Target, an NAD(P)-dependent oxidoreductase from an unclassified Cryobacterium (possibly a single domain): MNVGVIAAGRIGRAVLRRLAPFDVHLHYTDKNRLSPEIERELGLTVHPDAASLVRAVDVVSIHAPLHPQTHHLFDDALISSMKRGSYIVNTARAEITDRDAIVRALKSAQIAGYAGDVWYP

Starting binder, a 120-residue nanobody: QVQLVESGGGLVQAGGSLRLSCAASGSTSSIAYRGWYRQAPGKQREVVATSASGYSTYYADSVKGRFTISRDNDKNTVDLQMNNLKPEDTADYYCRATSFYIGYGRDYYWGQGTQVTVSS

The predicted pose of the binder on its target:
Amino acid sequence: MNVGVIAAGRIGRAVLRRLAPFDVHLHYTDKNRLSPEIERELGLTVHPDAASLVRAVDVVSIHAPLHPQTHHLFDDALISSMKRGSYIVNTARAEITDRDAIVRALKSAQIAGYAGDVWYP
Amino acid sequence: QVQLVESGGGLVQAGGSLRLSCAASGSTSSIAYRGWYRQAPGKQREVVATSASGYSTYYADSVKGRFTISRDNDKNTVDLQMNNLKPEDTADYYCRATSFYIGYGRDYYWGQGTQVTVSS
Repeated sequence: MNVGVIAAGRIGRAVLRRLAPFDVHLHYTDKNRLSPEIERELGLTVHPDAASLVRAVDVVSIHAPLHPQTHHLFDDALISSMKRGSYIVNTARAEITDRDAIVRALKSAQIAGYAGDVWYP
Repeated sequence: QVQLVESGGGLVQAGGSLRLSCAASGSTSSIAYRGWYRQAPGKQREVVATSASGYSTYYADSVKGRFTISRDNDKNTVDLQMNNLKPEDTADYYCRATSFYIGYGRDYYWGQGTQVTVSS
């Protein structure tokens, strides 16, 4: 089972540390690469971008801030490149995902689940 | 910077076919996804089809079986073959390219659009 985080700041690293004792493969992508010591300690696989990460994991957890380049990062195109039956956990702002794209992906079973803030504008 | 130019739009009778083409130029090596979107008058822009380097192809339910997205790497184009056209396919059609930043984040590049009108 492969689990990845998008943004490995304070919260993303905390998620990775809490998952490290389990028998899962840990992945991350961040604009700043973590130290080699942290990568070795947690057994992390680093990815260059979001597209690389989502192709490799069964669960993606989103911790990125909302700004113009992360608005609807998870649209139909990115979601369609995920493994079929994958899960999305969005702990950040709702607008990082395109709500209609998520609904379409759930209906088609491209993703098996989405967990996030249900309060959309 | 990426520049996208659509072509192939026009007027066609219902049941007919059109082939749209989108040529990309500029810094195209970083493009991960290419797709087609459409916007009918008074409606929001919607996805029609997307392609990710041959790994994934997405089609909106309304066009499945009628439209086919394809790439030509030599010409640096992405085409949309539209068969069995219906009046509800009438819209401005836009090509979009997606590139990703190191870490996370993305940019969209849009063409100026090509008009498709399907008359009954």

The site comprised target helix residues, including Ala51, Arg55, Asp76 to Leu78 and Ser81, strand residues Ile6 and Thr29, and neighbouring loops, notably Pro68 to Asp75. The binder reached it mainly through CDR3, supported by CDR1 and CDR2. All structures and binding outcomes were computed, and none was checked by experiment. Numbering is sequential along each chain, and residues belong to the binder unless assigned to the target. Each mutant was compared with the parent sequence, the best design up to that point.

The first mutant, Arg96His/Arg106Gln/Asp107His in CDR3, was predicted to bind much more weakly. Arg96 had formed a salt bridge with target Asp75, and Arg106 had hydrogen-bonded to the backbone of target Pro68, Gln69 and His71, whereas Asp107 only grazed the target. The mutant could not be placed reliably, plausibly because both replacements for arginine lacked its reach and charge.

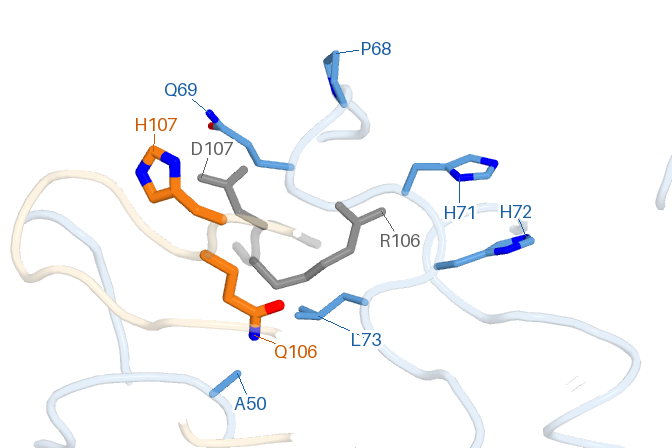
Arg106Gln and Asp107His overlaid on the parent pose near target Pro68, Gln69 and His71, with old side chains gray, new ones orange and target residues blue. Dashes in these pictures mark polar contacts in a single prediction; the description keeps to bonds found in a majority of the models.

Tyr104Met/Gly105Thr, also in CDR3, was predicted to bind far more weakly. The Tyr104 ring had nestled among target Ile6, Ala7, Asp30, Ala64, Pro65 and Thr70. No dependable complex emerged. Methionine may have filled that space poorly, or threonine may have constrained the loop at the former glycine.

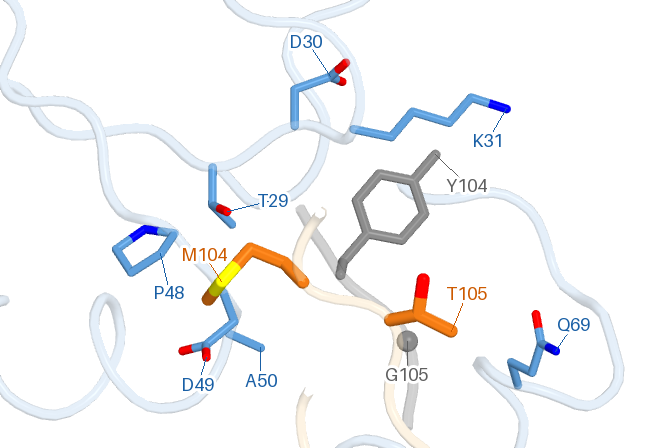
Tyr104Met and Gly105Thr overlaid on the parent pose near target Asp30, Lys31 and Gln69.

With Phe100Leu/Tyr108Lys in CDR3, predicted binding was much weaker. Phe100 had rested against target Asp49, Ala51, Leu73 and Leu78, and Tyr108 had hydrogen-bonded to target Asp75 and the His72 backbone. Lysine could in principle pair with an aspartate, but the mutant's position on the target was unresolved.

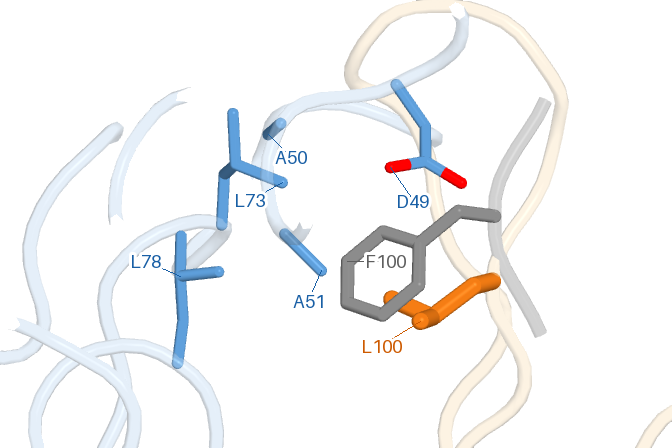
Phe100Leu beside target Asp49, Ala51, Leu73 and Leu78.

Combining Tyr58Ile in CDR2 with Arg96Tyr gave a mutant predicted to bind much more weakly. Tyr58 had lain against target Asp76 and hydrogen-bonded to target Arg104. The substitutions removed that hydroxyl and the charge facing target Asp75, and either loss could have left the model without a settled orientation.

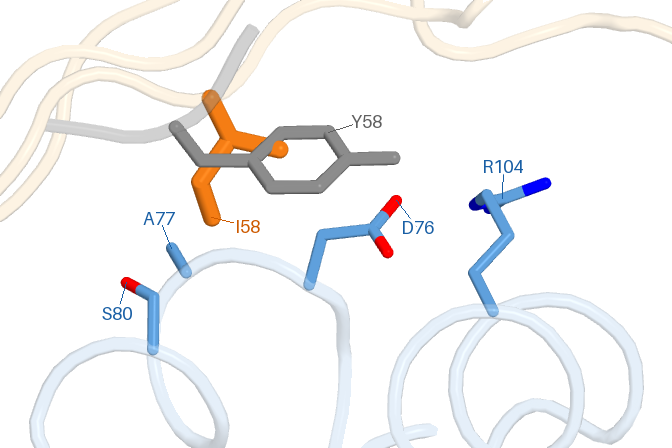
Tyr58Ile beside target Asp76 and Arg104.

Ser56Lys in CDR2 with Tyr101Leu in CDR3 was predicted to bind more tightly. Leu101 kept contact with target Gln69 but lost the tyrosine's hydrogen bond to it, while Asp107 gained one. Lys56 sat near the like charge of target Arg84, so the contacts did not readily explain the gain. This mutant became the parent sequence.

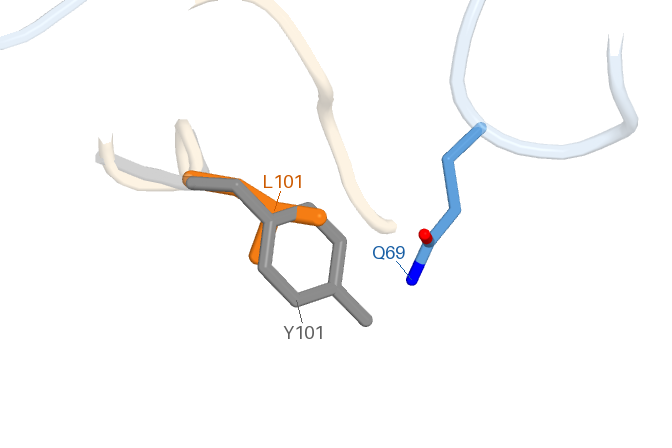
Tyr101Leu beside target Gln69.

Tyr33Ile in CDR1, together with Arg96Tyr and Arg106Tyr, was predicted to bind far more weakly. Tyr33 had covered target Ala77 and Leu78 and hydrogen-bonded to target Ser81. Isoleucine could not make that bond, and both arginines were gone as well. No reliable arrangement was found.

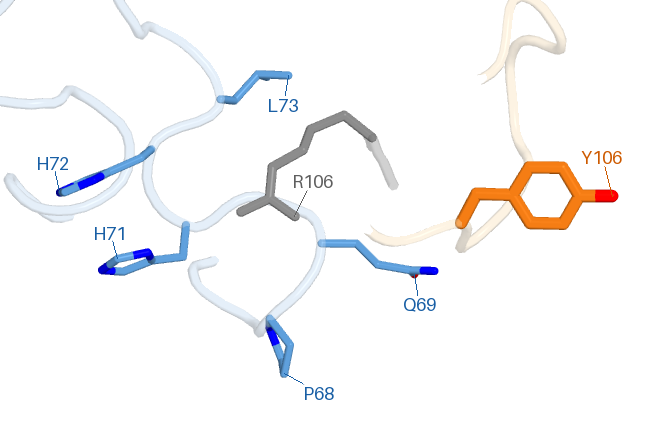
Arg106Tyr overlaid on the parent pose near target Pro68, Gln69 and His71.

Predicted binding was much weaker for Tyr33Gln/Ile102Val/Arg106Lys. Gln33 only brushed target Ala77 and Leu78, and CDR3 position 102 stayed peripheral. Lys106 traded the bonds to target Pro68 and His71 for bonds to the target His72 and Leu73 backbone and a salt bridge with target Asp75. Tyr108 lost its hydrogen bonds to that same region, and Tyr58 lost its bond to target Arg104. Conserving the charge apparently did not conserve the network.

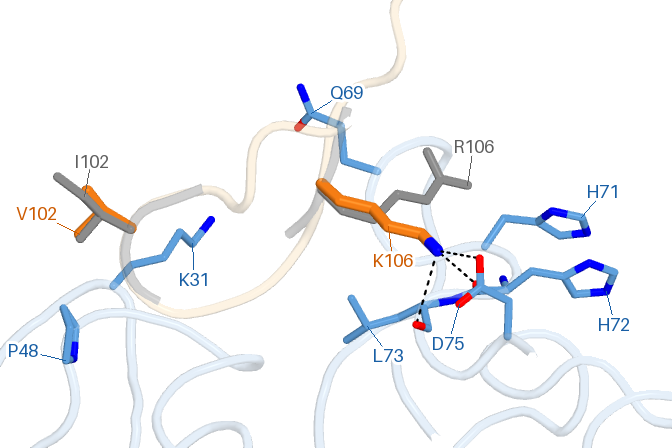
Arg106Lys and Ile102Val with target Lys31, Pro48, His72 and Asp75.

Lys56Ile/Arg96Phe was predicted to bind much more weakly. It removed the like-charge pairing with target Arg84 but also the salt bridge with target Asp75, and yielded no trustworthy complex. Every Arg96 replacement had ended this way, suggesting that the bridge mattered, although none was made alone.

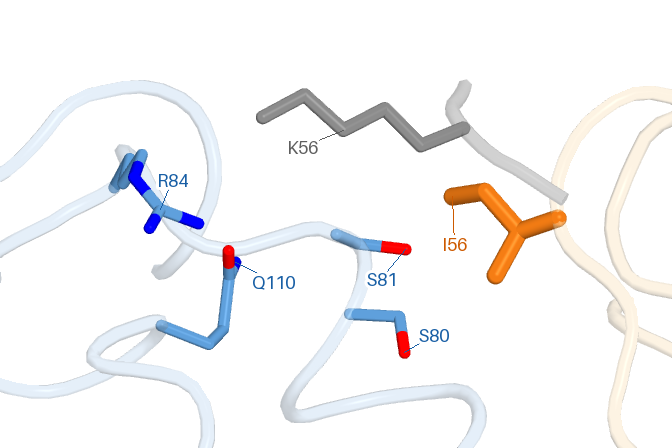
Lys56Ile beside target Ser80, Ser81 and Arg84.

The CDR2 pair Thr50Val/Gly54Asp was predicted to bind more tightly. Valine kept the contact with target Ala77, offering a methyl group in place of a hydroxyl, which may have better suited that nonpolar neighbour. Asp54 made no persistent contact. Lys56 was no longer close to target Arg84 and settled against target Ser81, while Tyr58 reached target Ser80. Both substitutions were carried forward.

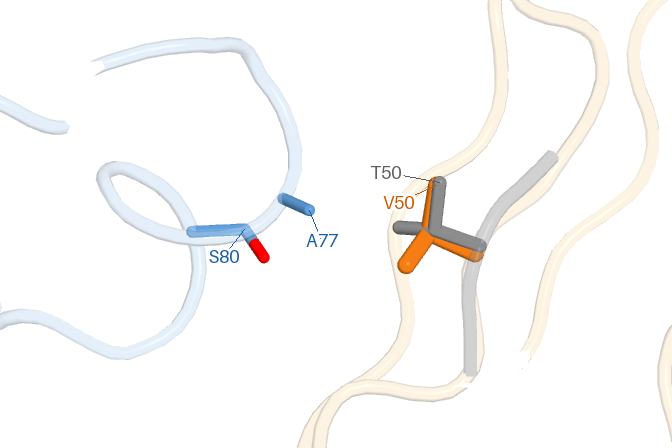
Thr50Val beside target Ala77 and Ser80.

For Gly103Ile/Tyr104Ser in CDR3, predicted binding was far weaker. The Gly103 backbone had hydrogen-bonded to target Thr29, Pro48 and Ala50, a close approach that probably left little room for a branched side chain. Serine also removed the large ring next door, and the binder could not be positioned with confidence.

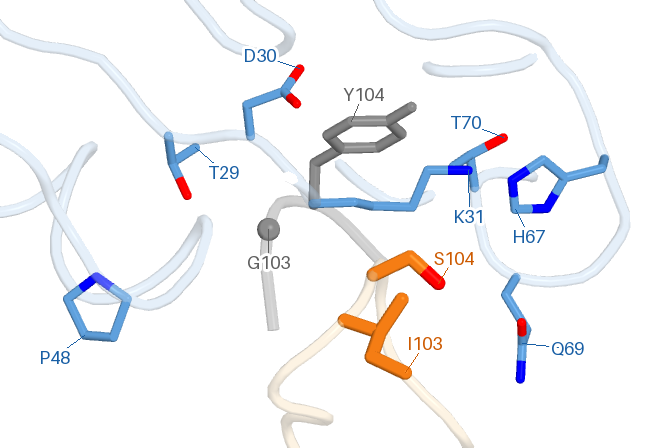
Tyr104Ser and Gly103Ile overlaid on the parent pose near target Thr29, Asp30 and Pro48.

Phe100Tyr/Leu101Pro was predicted to bind more weakly. Tyr100 retained the phenylalanine's partners, but Pro101 made only glancing contact with target Gln69. Gly103 lost its backbone bond to target Ala50, possibly because proline reshaped the loop. A new hydrogen bond from Tyr33 to target Arg55 did not appear to compensate.

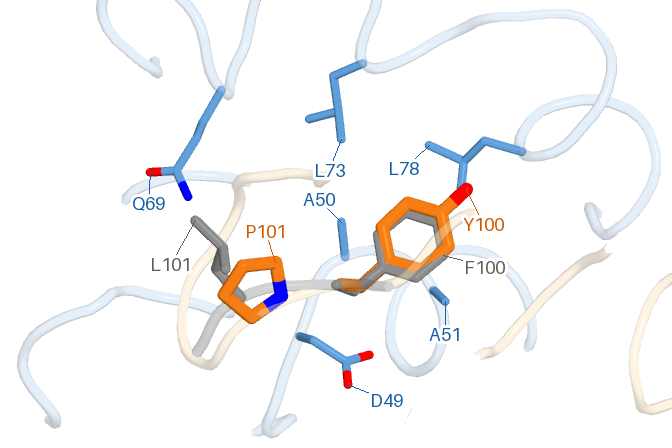
Phe100Tyr and Leu101Pro with target Asp49, Ala51, Gln69 and Leu73.

Ala52Gly and Tyr58Phe in CDR2, combined with Phe100Met, gave tighter predicted binding. Gly52 gave up slight contacts with the target. Phe58 lost a hydrogen bond to target Asp76 but lay against it and target Arg104. Met100 kept target Asp49 and Ala51 while releasing target Leu73 and Leu78. Tyr33 gained contact with target Ala51, and Asp54 with target Arg55, so the smaller or more flexible residues may have let their neighbours seat more closely. All three substitutions entered the parent sequence.

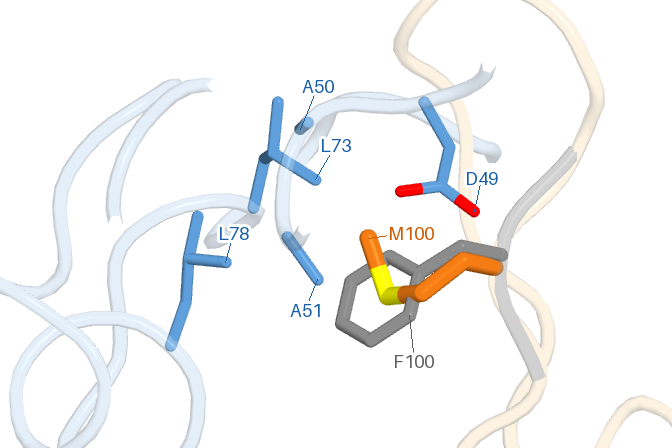
Phe100Met beside target Asp49, Ala51, Leu73 and Leu78.

The Tyr33Leu/Met100Ile mutant was predicted to bind much more weakly. Tyr33 had spanned target Ala51, Ala77, Leu78 and Ser81, whereas leucine reached only target Ala77. Ile100 retained only target Asp49. Asp54 also lost the salt bridge to target Arg55 and hydrogen bond to target Ser81 that it made in the parent. The shorter, branched side chains probably left this helical surface underfilled.

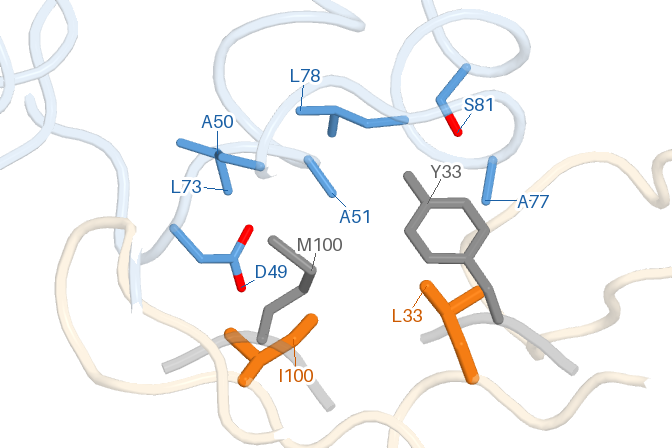
Tyr33Leu and Met100Ile with target Asp49, Ala51, Ala77 and Ser81.

Phe58Val/Tyr104Phe gave far weaker predicted binding. Val58 touched target Asp76 but no longer target Arg104, and Phe104 kept all of the tyrosine's partners except target Lys31. Tyr33 shifted toward target Asp75, losing target Ala51, Leu78 and its bond to target Ser81, which suggested a disturbance beyond the substituted positions.

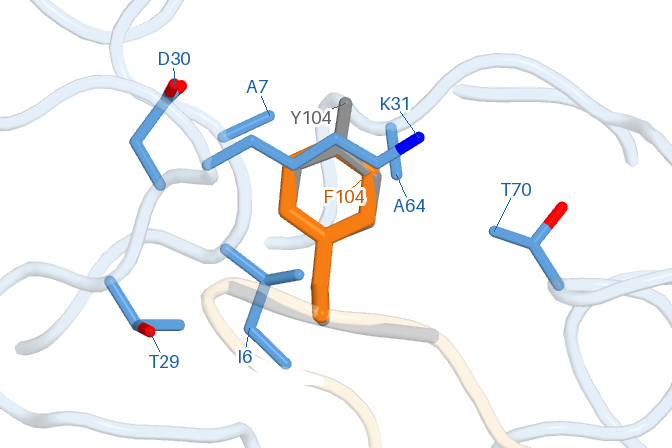
Tyr104Phe among target Ile6, Ala7, Asp30, Lys31 and Ala64.

Gly103Ile/Tyr104Phe/Tyr108Arg was predicted to bind much more weakly. No well-defined complex was obtained. Since Phe104 had been accommodated in the preceding mutant, crowding at position 103 or loss of the Tyr108 hydrogen bonds seemed the likelier cause.

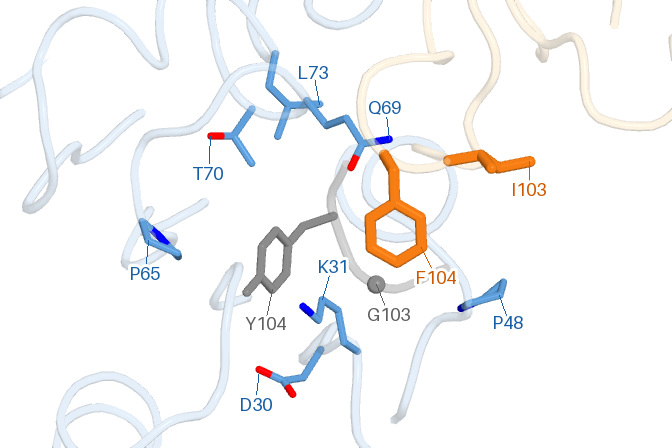
Tyr104Phe and Gly103Ile overlaid on the parent pose near target Asp30, Pro48 and Pro65.

With Asp54Glu/Phe58Tyr/Tyr104Phe, the binder was predicted to bind more weakly. Glu54 made only marginal contact with target Arg55, losing the salt bridge and the bond to target Ser81 despite its unchanged charge. Tyr58 hydrogen-bonded to target Arg104, while Phe104 again lacked contact with target Lys31. Glutamate's extra length or the missing hydroxyl at position 104 may have been responsible.

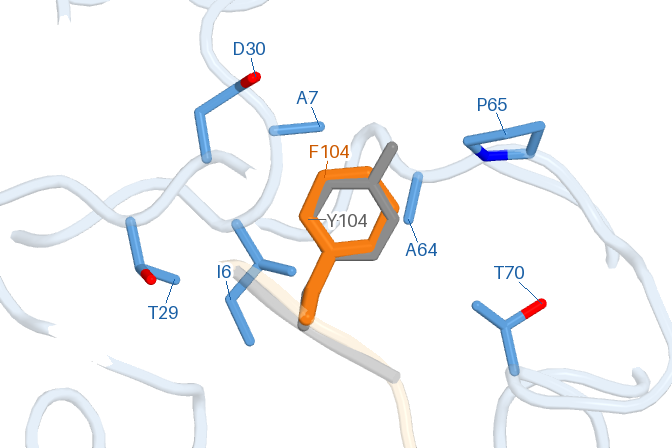
Tyr104Phe among target Ile6, Ala7, Asp30, Pro65 and Thr70.

The best design overall carried Thr50Val, Ala52Gly, Gly54Asp, Ser56Lys, Tyr58Phe, Phe100Met and Tyr101Leu. It had a confidently modelled interface and was predicted to bind much more tightly than the starting nanobody.

Final sequence: QVQLVESGGGLVQAGGSLRLSCAASGSTSSIAYRGWYRQAPGKQREVVAVSGSDYKTFYADSVKGRFTISRDNDKNTVDLQMNNLKPEDTADYYCRATSMLIGYGRDYYWGQGTQVTVSS

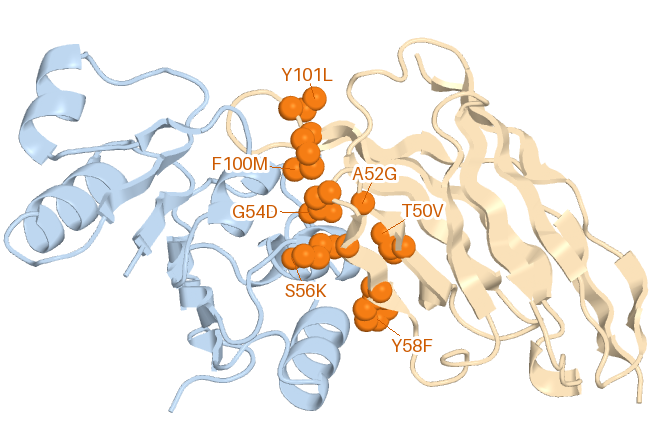
The final complex, with the target pale blue, the binder pale orange and side chains that differ from the start as orange spheres.

Because every mutant combined substitutions, the preferences at individual positions remained inferences. The predictions favored a conserved core: Gly103 for close backbone pairing, Tyr104 in the space around target Ile6, Ala7 and Pro65, and Tyr33 across the target helices. Arg96 and Tyr108 engaged target Asp75, while Arg106 bonded to the adjoining target loop backbone. Around this core, they favored nonpolar Val50 against target Ala77, a minimal residue at 52, a short acid at 54 facing target Arg55, Lys56 along target Ser80 and Ser81, an aromatic ring at 58, flexible Met100 and Leu101 beside target Gln69. They disfavored mutants that removed either arginine, replaced Tyr33, Tyr104 or Tyr108, added bulk at 103, or placed proline at 101, even when a replacement kept the original charge or ring.